User: The target is a bacterial HicB-like antitoxin domain-containing protein.

Target sequence: MRYFIALVHKDRDSAFGISFPDLPAVFSAADEEEDLTACAIEALRLWAEDEILPMPSSYDEISSRQDIRTQLAEGAFLTRVPFIEDTTRTVRANVTFDKGMLEAIDKAAKERGLTRSAFLASAARKDIEAA

Starting nanobody: EVQLVESGGRLVRTGGSLRLSCAASGYTGKFNYMGWFRQAPGKEREVVAAILVILGLTWYADSVKGRFTISRDNAKNTVYLQMNSLKPEDTAVYYCARNDGPTVVVSKSERYDYWGQGTQVTVSS

In silico complex, binder last:
């Protein structure tokens, strides 16, 4: 998992605009502040469909750039965006649960039309990407 | 329905300047990405510049950085491409394109839903 720095802009009457100092050709936007991370992750995933993601620059490297300092002074802010790389390769893992918890997991998966593995992966991704 | 009309293409001499316009109607979303693309004979269409119209965030291809400027006039619902220091290699049909979705990779032409008919720019030696 890698963390990319996003630069977030907002004017008074606009949605949030999202740009990536390490990926200048990628833009995203969100209507609400709580959607910023999800929109940013989707943008990174769109890039990764056809392109190699670069090694992310650190917060200190990005925040020290003059062009970034100028935008921060104008009210933009930086945020860290977690990105879980999809490799389309599955690997087997053995896990142990309390019986009652596993039954709850299987019930929730069935209600959503998901396999156990798909549900667990989806739930873990949601928790990881909310951090 | 979104409609895009380019104008301003003409013949100019090397070193000259030209401004293209792209007038848009039928805007339907909060997010608004506009791109200028060009296509020379026998070549694939390539992105030249892009803008997130709401916030004025811009991107330029390396081949045009410092020479071309993309800008907007939201009152006229129009995006401009100011082209300075023109070279014969800039000869192409220029198209504007629009993506109303939340995310764009500026070079991915398939991500743009609406396209104009194009305007011819010819730069003579």
């Amino acid at each position: 998992m890698r963390y990319f720095i996003a630069l977030v802009h907002k004017d008074r009457d606009s949605a949030f605009g999202i740009s990536f100092p390490d990926l200048p050709a990628v833009f995203s936007a969100a209507d609400e502040e709580e959607d910023l991370t999800a929109c940013a992750i989707e943008a990174l995933r769109l890039w990764a469909e056809d392109e190699i993601l670069p090694m992310p620059s650190s917060y200190d490297e990005i925040s020290s750039r003059q062009d970034i300092r100028t935008q921060l002074a104008e009210g933009a802010f930086l945020t860290r965006v977690p990105f879980i790389e999809d490799t389309t390769r599955t690997v087997r893992a053995n896990v142990t649960f309390d019986k009652g918890m596993l039954e709850a997991i299987d019930k929730a998966a069935k209600e959503r039309g998901l396999t156990r593995s798909a549900f667990l992966a989806s739930a873990a991704r949601k928790d990881i990407e909310a951090a | 329905e979104v409609q895009l009309v380019e104008s301003g293409g003409r013949l100019v001499r090397t070193g000259g300047s030209l401004r293209l316009s792209c007038a848009a109607s039928g805007y339907t979303g909060k997010f608004n990405y506009m791109g200028w693309f060009r296509q020379a004979p026998g070549k694939e269409r390539e992105v030249v510049a892009a803008i997130l119209v709401i916030l004025g965030l811009t991107w330029y291809a390396d081949s045009v950085k410092g020479r071309f400027t993309i800008s907007r006039d939201n009152a006229k619902n129009t995006v401009y491409l100011q082209m300075n220091s023109l070279k014969p290699e800039d000869t192409a049909v220029y198209y504007c394109a629009r993506n109303d979705g939340p995310t764009v990779v500026v070079s991915k032409s398939e991500r743009y839903d609406y396209w104009g008919q194009g305007t011819q720019v010819t730069v003579s030696s």

Advisor: All structures and outcomes here are computed predictions, untested by experiment.

User: With each chain numbered sequentially, what does the binder variant F31R/P102Y do?

Advisor: It ranks lower than the starting design, which remains the reference. In CDR1, F31 rests against target A15, A29, A30 and D31; arginine gains a salt bridge to D31 but loses A29 and A30. In CDR3, Y102 keeps proline's backbone hydrogen bonds to target S28 and A29 and adds a bond to D31. The new polar contacts may not repay the lost packing.

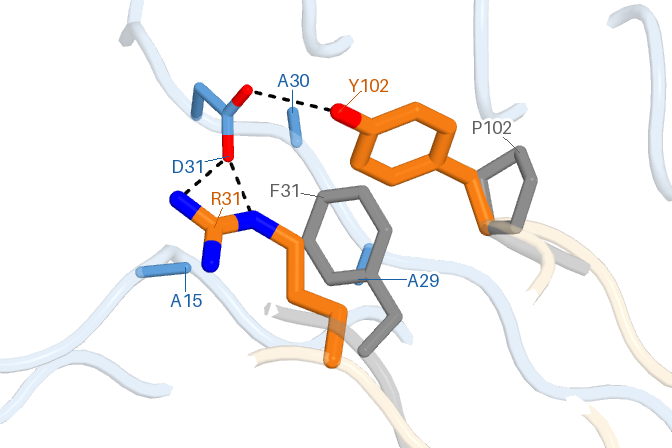
F31R/P102Y near target A15, A29, A30 and D31, with old side chains gray, new ones orange and target residues blue. These views use one predicted model apiece and draw its polar contacts as dashes; the text follows the consensus of the predictions, so the two can differ.

User: What about F31S/P102Y?

Advisor: Predicted affinity decreases. Serine only grazes target A29, giving up the phenyl ring's packing, although binder Y33 gains contact with target S28. Both variants contain P102Y, so position 31 cannot take the blame alone.

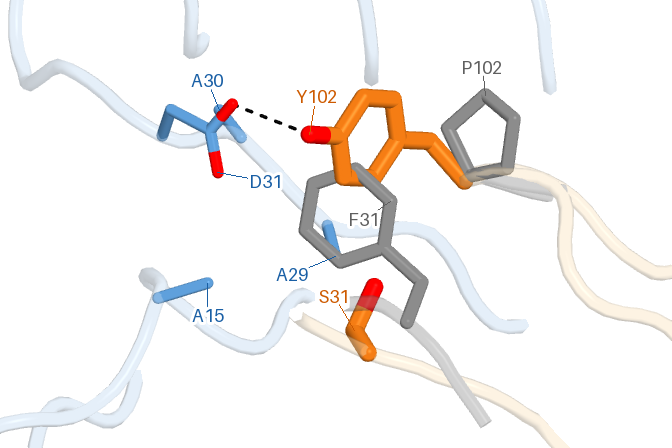
F31S/P102Y beside target A15, A29, A30 and D31.

User: And F31Y/P102E?

Advisor: It ranks about level with the reference and is not adopted. Binder Y31 still lies against target A15 and A29 and hydrogen bonds to D31, suggesting that a ring suits this surface. Binder E102 retains the backbone bond to target A29 but sits near the similarly charged E42. The edits could be neutral or could offset each other.

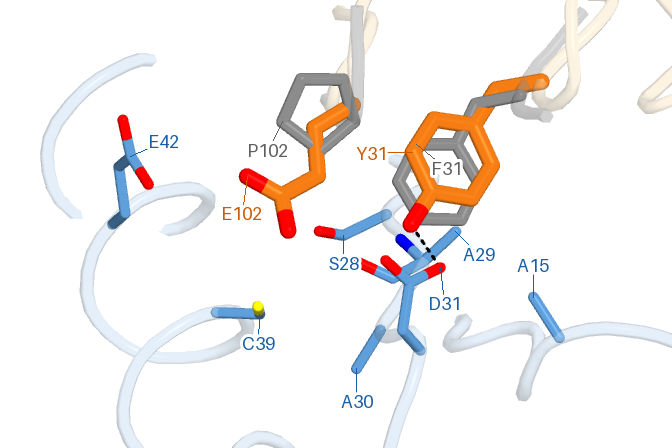
F31Y/P102E with target A15, A29, D31 and E42.

User: How does V106M/K108Y fare?

Advisor: This CDR3 pair is predicted to weaken binding. Methionine preserves valine's contacts with target A25 and F27. Tyrosine, however, trades lysine's salt bridge to target D50 and hydrogen bond to the L46 backbone for a bond to E51. Losing positive charge beside these acidic residues is a plausible cost.

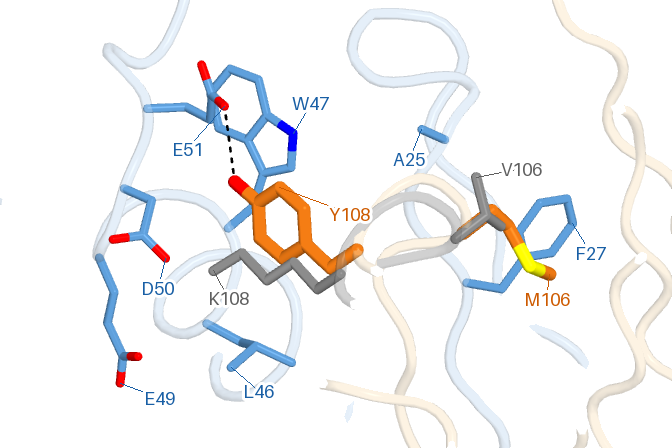
V106M/K108Y among target A25, F27, L46, D50 and E51.

User: What happens with I54N/R111P?

Advisor: The variant is expected to be a weaker binder. I54 in CDR2 touches target S14, and R111 in CDR3 leans on target L46; neither replacement holds a steady contact. Binder F31, W59 and P102 also lose contacts, so the disturbance may spread beyond the edited sites.

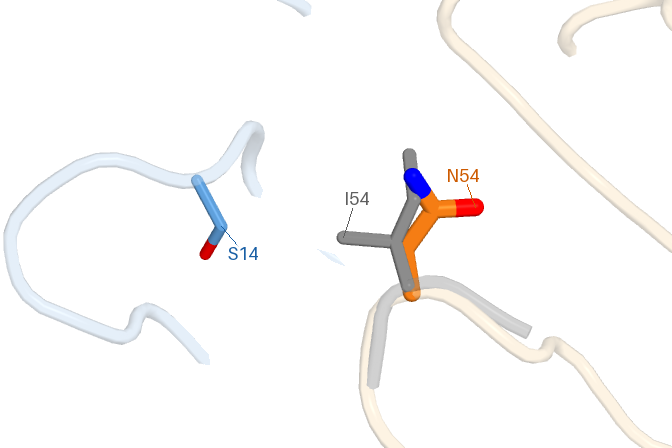
I54N next to target S14.

User: And V105I/R111K?

Advisor: Predicted affinity is essentially unchanged, and the reference stays. Binder I105 covers target L46 and W47 as valine does, and binder K111 still reaches L46. Nearby, binder K108 gains a salt bridge to target E51 but loses its bond to the L46 backbone. Similar side chains appear tolerated here.

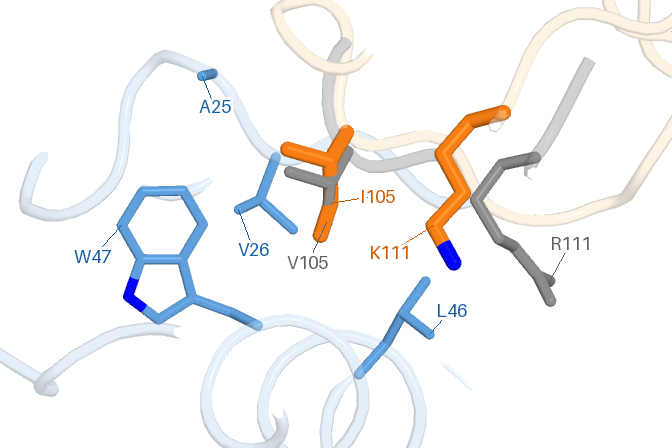
V105I/R111K with target A25, V26, L46 and W47.

User: What does L52F/K108R do?

Advisor: It ranks higher and becomes the reference. In CDR2, L52 only brushes target G17, whereas phenylalanine settles against G17 and A29, small residues that plausibly leave room for a ring. Binder R108 keeps the salt bridge to target D50 and hydrogen bonds to the backbone of W47 as well as L46, as its broad guanidinium group allows. Either edit, or both, could supply the gain.

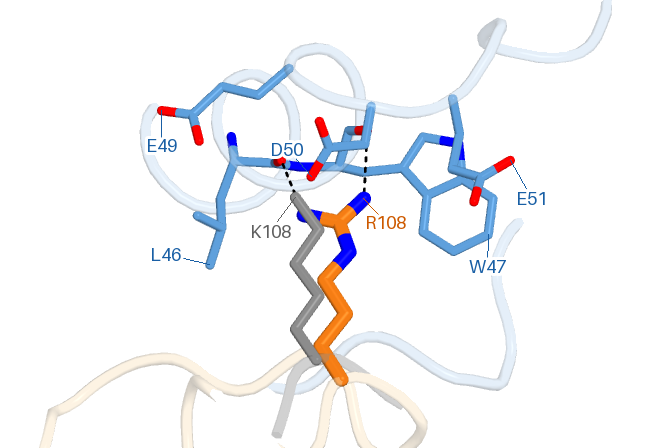
K108R near target L46, W47 and D50.

User: What about W59I/T103I?

Advisor: It ranks far lower. In the reference, W59 of CDR2 covers target P24, A25 and F27, while T103 of CDR3 hydrogen bonds to target S28 and touches A43. The edits remove a broad ring and a hydroxyl, but the variant cannot be placed reliably on the target, so its contacts offer no explanation.

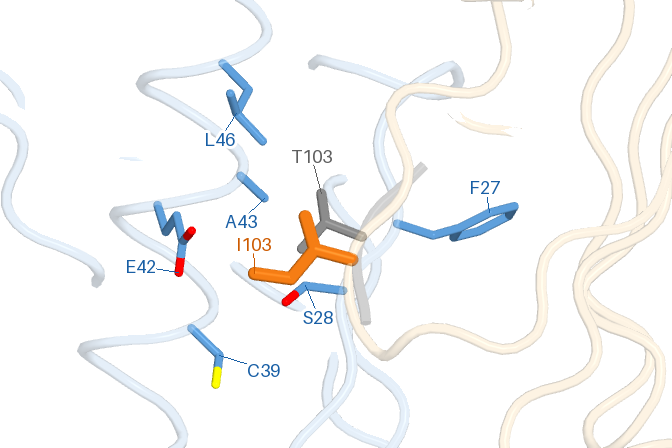
T103I with target F27, S28, E42 and A43.

User: How about K30N/L57Y?

Advisor: Predicted affinity decreases sharply. Asparagine in CDR1 gives up lysine's salt bridge to target D31. Tyrosine in CDR2 keeps leucine's contacts with target H9 and F27 and extends to G17 and S19. The lost charge pair may be costly, or the ring may fit poorly despite touching more.

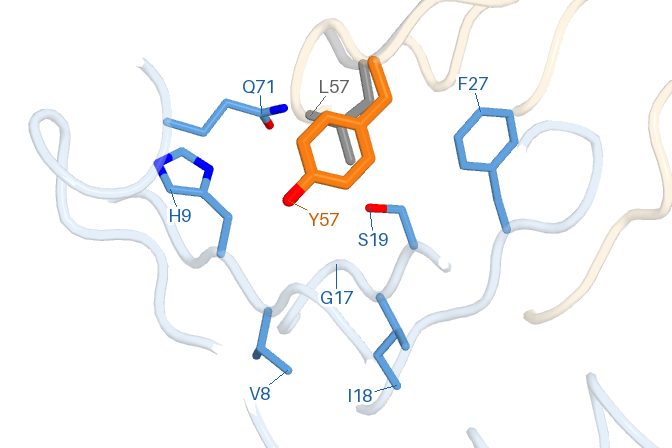
L57Y beside target H9, G17, S19 and F27.

User: And Y33L/V105S?

Advisor: This is expected to be a much weaker binder. Y33 in CDR1 lies against target F27, which leucine hardly reaches. Binder V105 sits on target L46 and W47, while small, polar serine only skims A25 and W47. Both edits thin the hydrophobic packing, a likely reason for the drop.

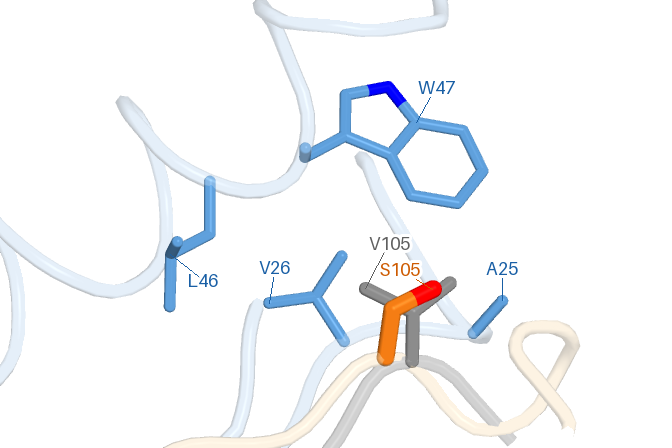
V105S near target A25, V26, L46 and W47.

User: What comes of F31L/R111W?

Advisor: The pair is predicted to weaken binding. Leucine loses phenylalanine's hold on target A15 and A29, while tryptophan touches target L46 as arginine does. Binder V105 also loses target L46, and binder R108 exchanges its bonds to the target backbone for a salt bridge to E51, so either site could contribute.

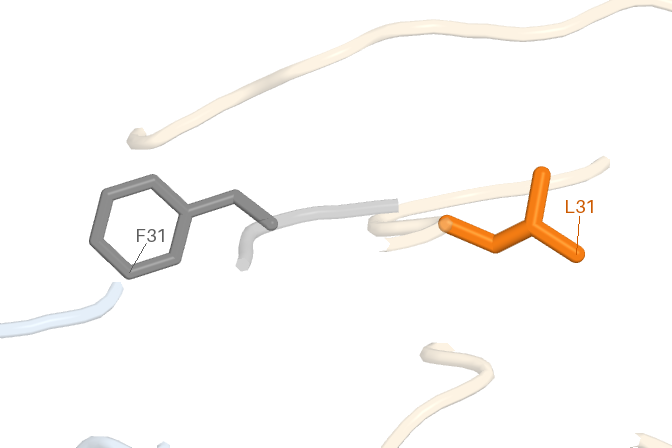
F31L with the old binder overlaid on the new pose and no target residue near enough to draw.

User: And L55F/V104I?

Advisor: Predicted affinity increases, and both edits join the reference. In CDR2, L55 contacts target H9, K10 and D11; phenylalanine keeps these and spreads onto S14, F16 and G17. In CDR3, I104 retains valine's backbone pairing and packing with target F27. Binder F52 shifts from target A29 to F27, which binder W59 releases. The wider reach of F55 is the likelier cause, though this variant does not isolate it.

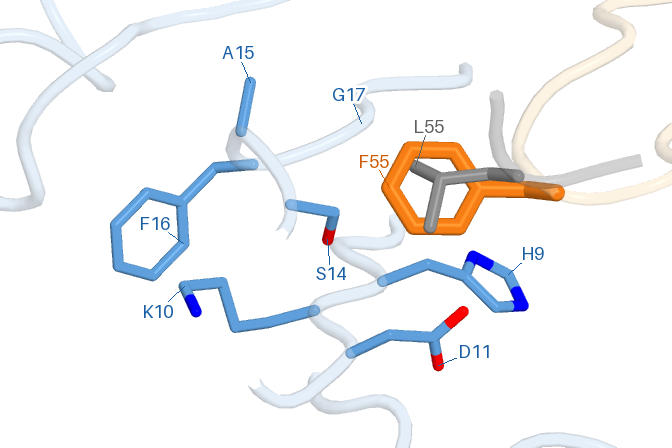
L55F with target H9, K10, D11, S14, F16 and G17.

User: What does F55L/P102G give?

Advisor: It ranks lower. Restored leucine reaches only target H9 and G17, while glycine preserves proline's backbone bonds to target S28 and A29. That supports a role for the ring at binder position 55, although glycine may also loosen CDR3.

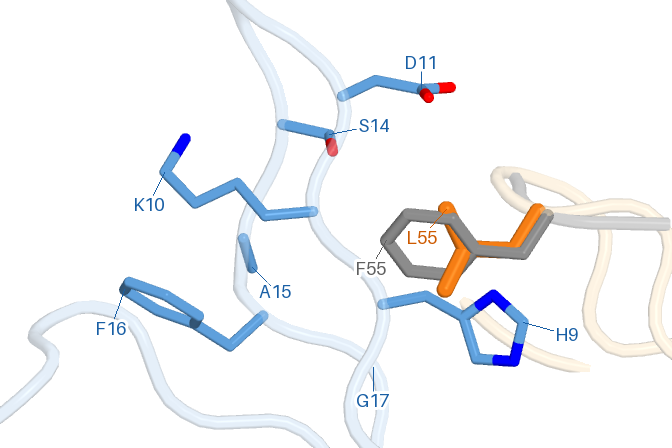
F55L beside target H9, D11, S14, F16 and G17.

User: How does Y33E/F55Y compare?

Advisor: It is predicted to weaken binding greatly. Glutamate abandons tyrosine's contact with target F27, a nonpolar ring that is probably a poor neighbor for a charge. Binder Y55 hydrogen bonds to the backbone of target A15, F16 and G17 but leaves H9, K10, D11 and S14. Both sites lose packing, which the new bonds apparently cannot replace.

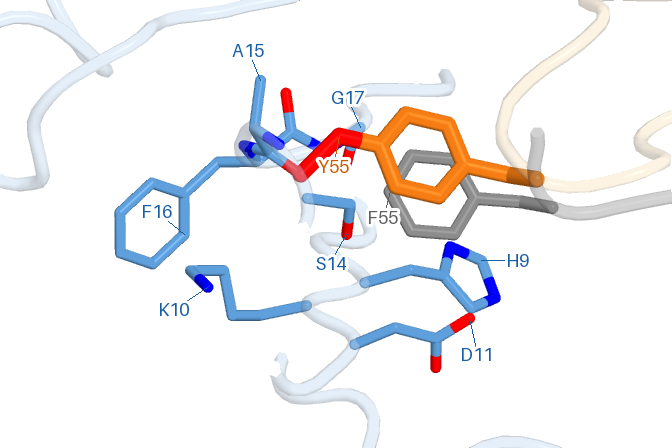
F55Y near target H9, D11, A15, F16 and G17.

User: And F55P/R108Q?

Advisor: A weaker binder is expected. Proline retains target H9, D11 and G17 but misses K10, S14 and F16. Neutral glutamine loses arginine's salt bridge to target D50 and its bonds to the L46 and W47 backbone. A new salt bridge from binder R111 to target E49 seems insufficient to compensate.

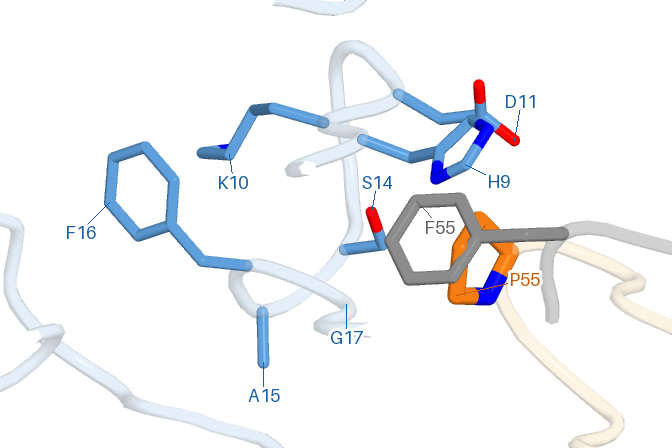
F55P with target H9, K10, D11, F16 and G17.

User: What about F52W/P102F?

Advisor: Predicted affinity decreases. Binder W52 adds target S28 and A29 to phenylalanine's G17 and F27. Binder F102 rests on target A29 and keeps that backbone bond but loses the one to S28, and binder R111 leaves target L46. These mixed changes do not clearly explain the result.

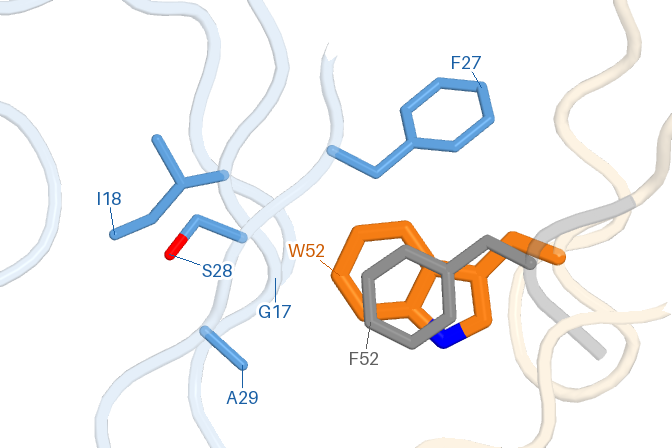
F52W beside target G17, F27, S28 and A29.

User: And F52L/P102N?

Advisor: This variant ranks lower than the reference. Leucine keeps target F27 but loses G17, and binder F55 slips off target S14 and F16, hinting that F52 helps position it. Asparagine retains the backbone bond to target A29 but not S28, so it may share the cost.

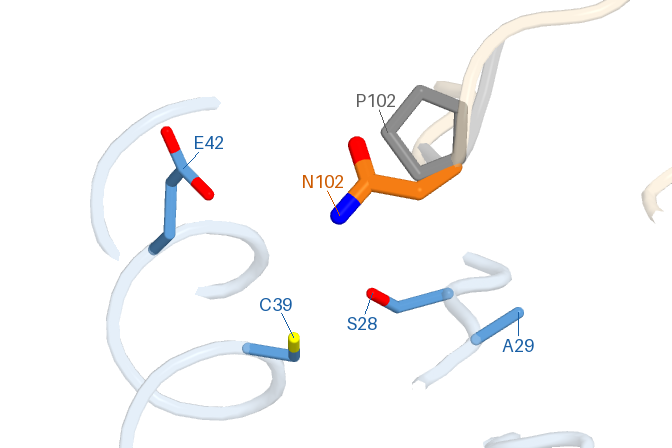
P102N near target S28, A29, C39 and E42.

User: What happens with F52R/F55I?

Advisor: It is expected to be a far weaker binder. Arginine loses the ring's packing against target G17 and F27 and merely brushes A15, F16 and A29. Isoleucine keeps only a glancing contact with target D11. Removing both rings probably strips CDR2 of much of its grip.

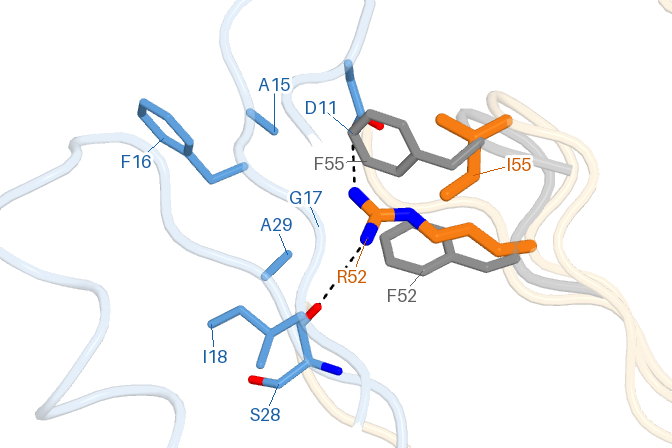
F52R/F55I with target D11, A15, F16, G17 and A29.

User: Which design ranks highest overall?

Advisor: The one carrying L52F/L55F/V104I/K108R. It ranks far higher than the start, and its interface is predicted with confidence.

Final sequence: EVQLVESGGRLVRTGGSLRLSCAASGYTGKFNYMGWFRQAPGKEREVVAAIFVIFGLTWYADSVKGRFTISRDNAKNTVYLQMNSLKPEDTAVYYCARNDGPTIVVSRSERYDYWGQGTQVTVSS

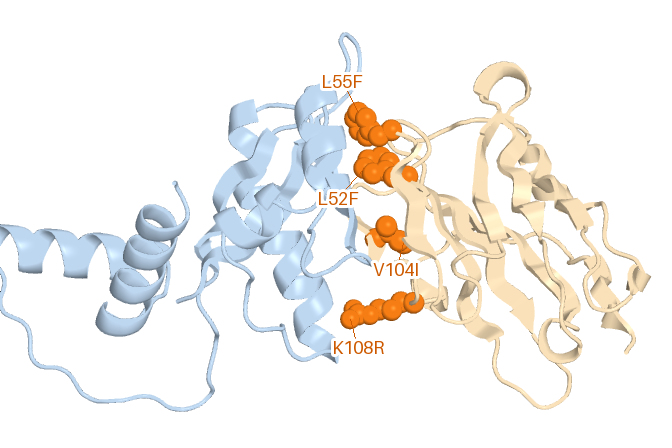
The whole final complex, with the target pale blue, the binder pale orange and side chains that differ from the start as orange spheres.

User: What does this target want from a binder?

Advisor: The predictions favor a CDR3 that pairs its backbone with the target's: binder P102 with A29, binder I104 with F27 and binder V106 with A25. Beside this, they favor valine or isoleucine at binder position 105 against target L46 and W47 and, less certainly, the T103 hydroxyl toward target S28. No variant replacing binder P102 ranks higher.

In the other loops, they favor rings: binder F31, or perhaps tyrosine, over target A15 and A29; binder Y33 on target F27; binder F52 over target G17 and F27; and binder F55 across the target stretch from H9 to G17. Binder L57 and W59 complete this surface. Positive charges are preferred beside the acids, with binder K30 at target D31 and binder R108 at target D50.

Since the edits come in pairs, these individual preferences are inferences. The predictions disfavor replacing the rings with small, aliphatic or charged side chains, neutralizing binder position 30 or 108, and making position 105 polar. Extra bulk or new hydrogen bonds do not reliably help when existing packing or salt bridges are lost.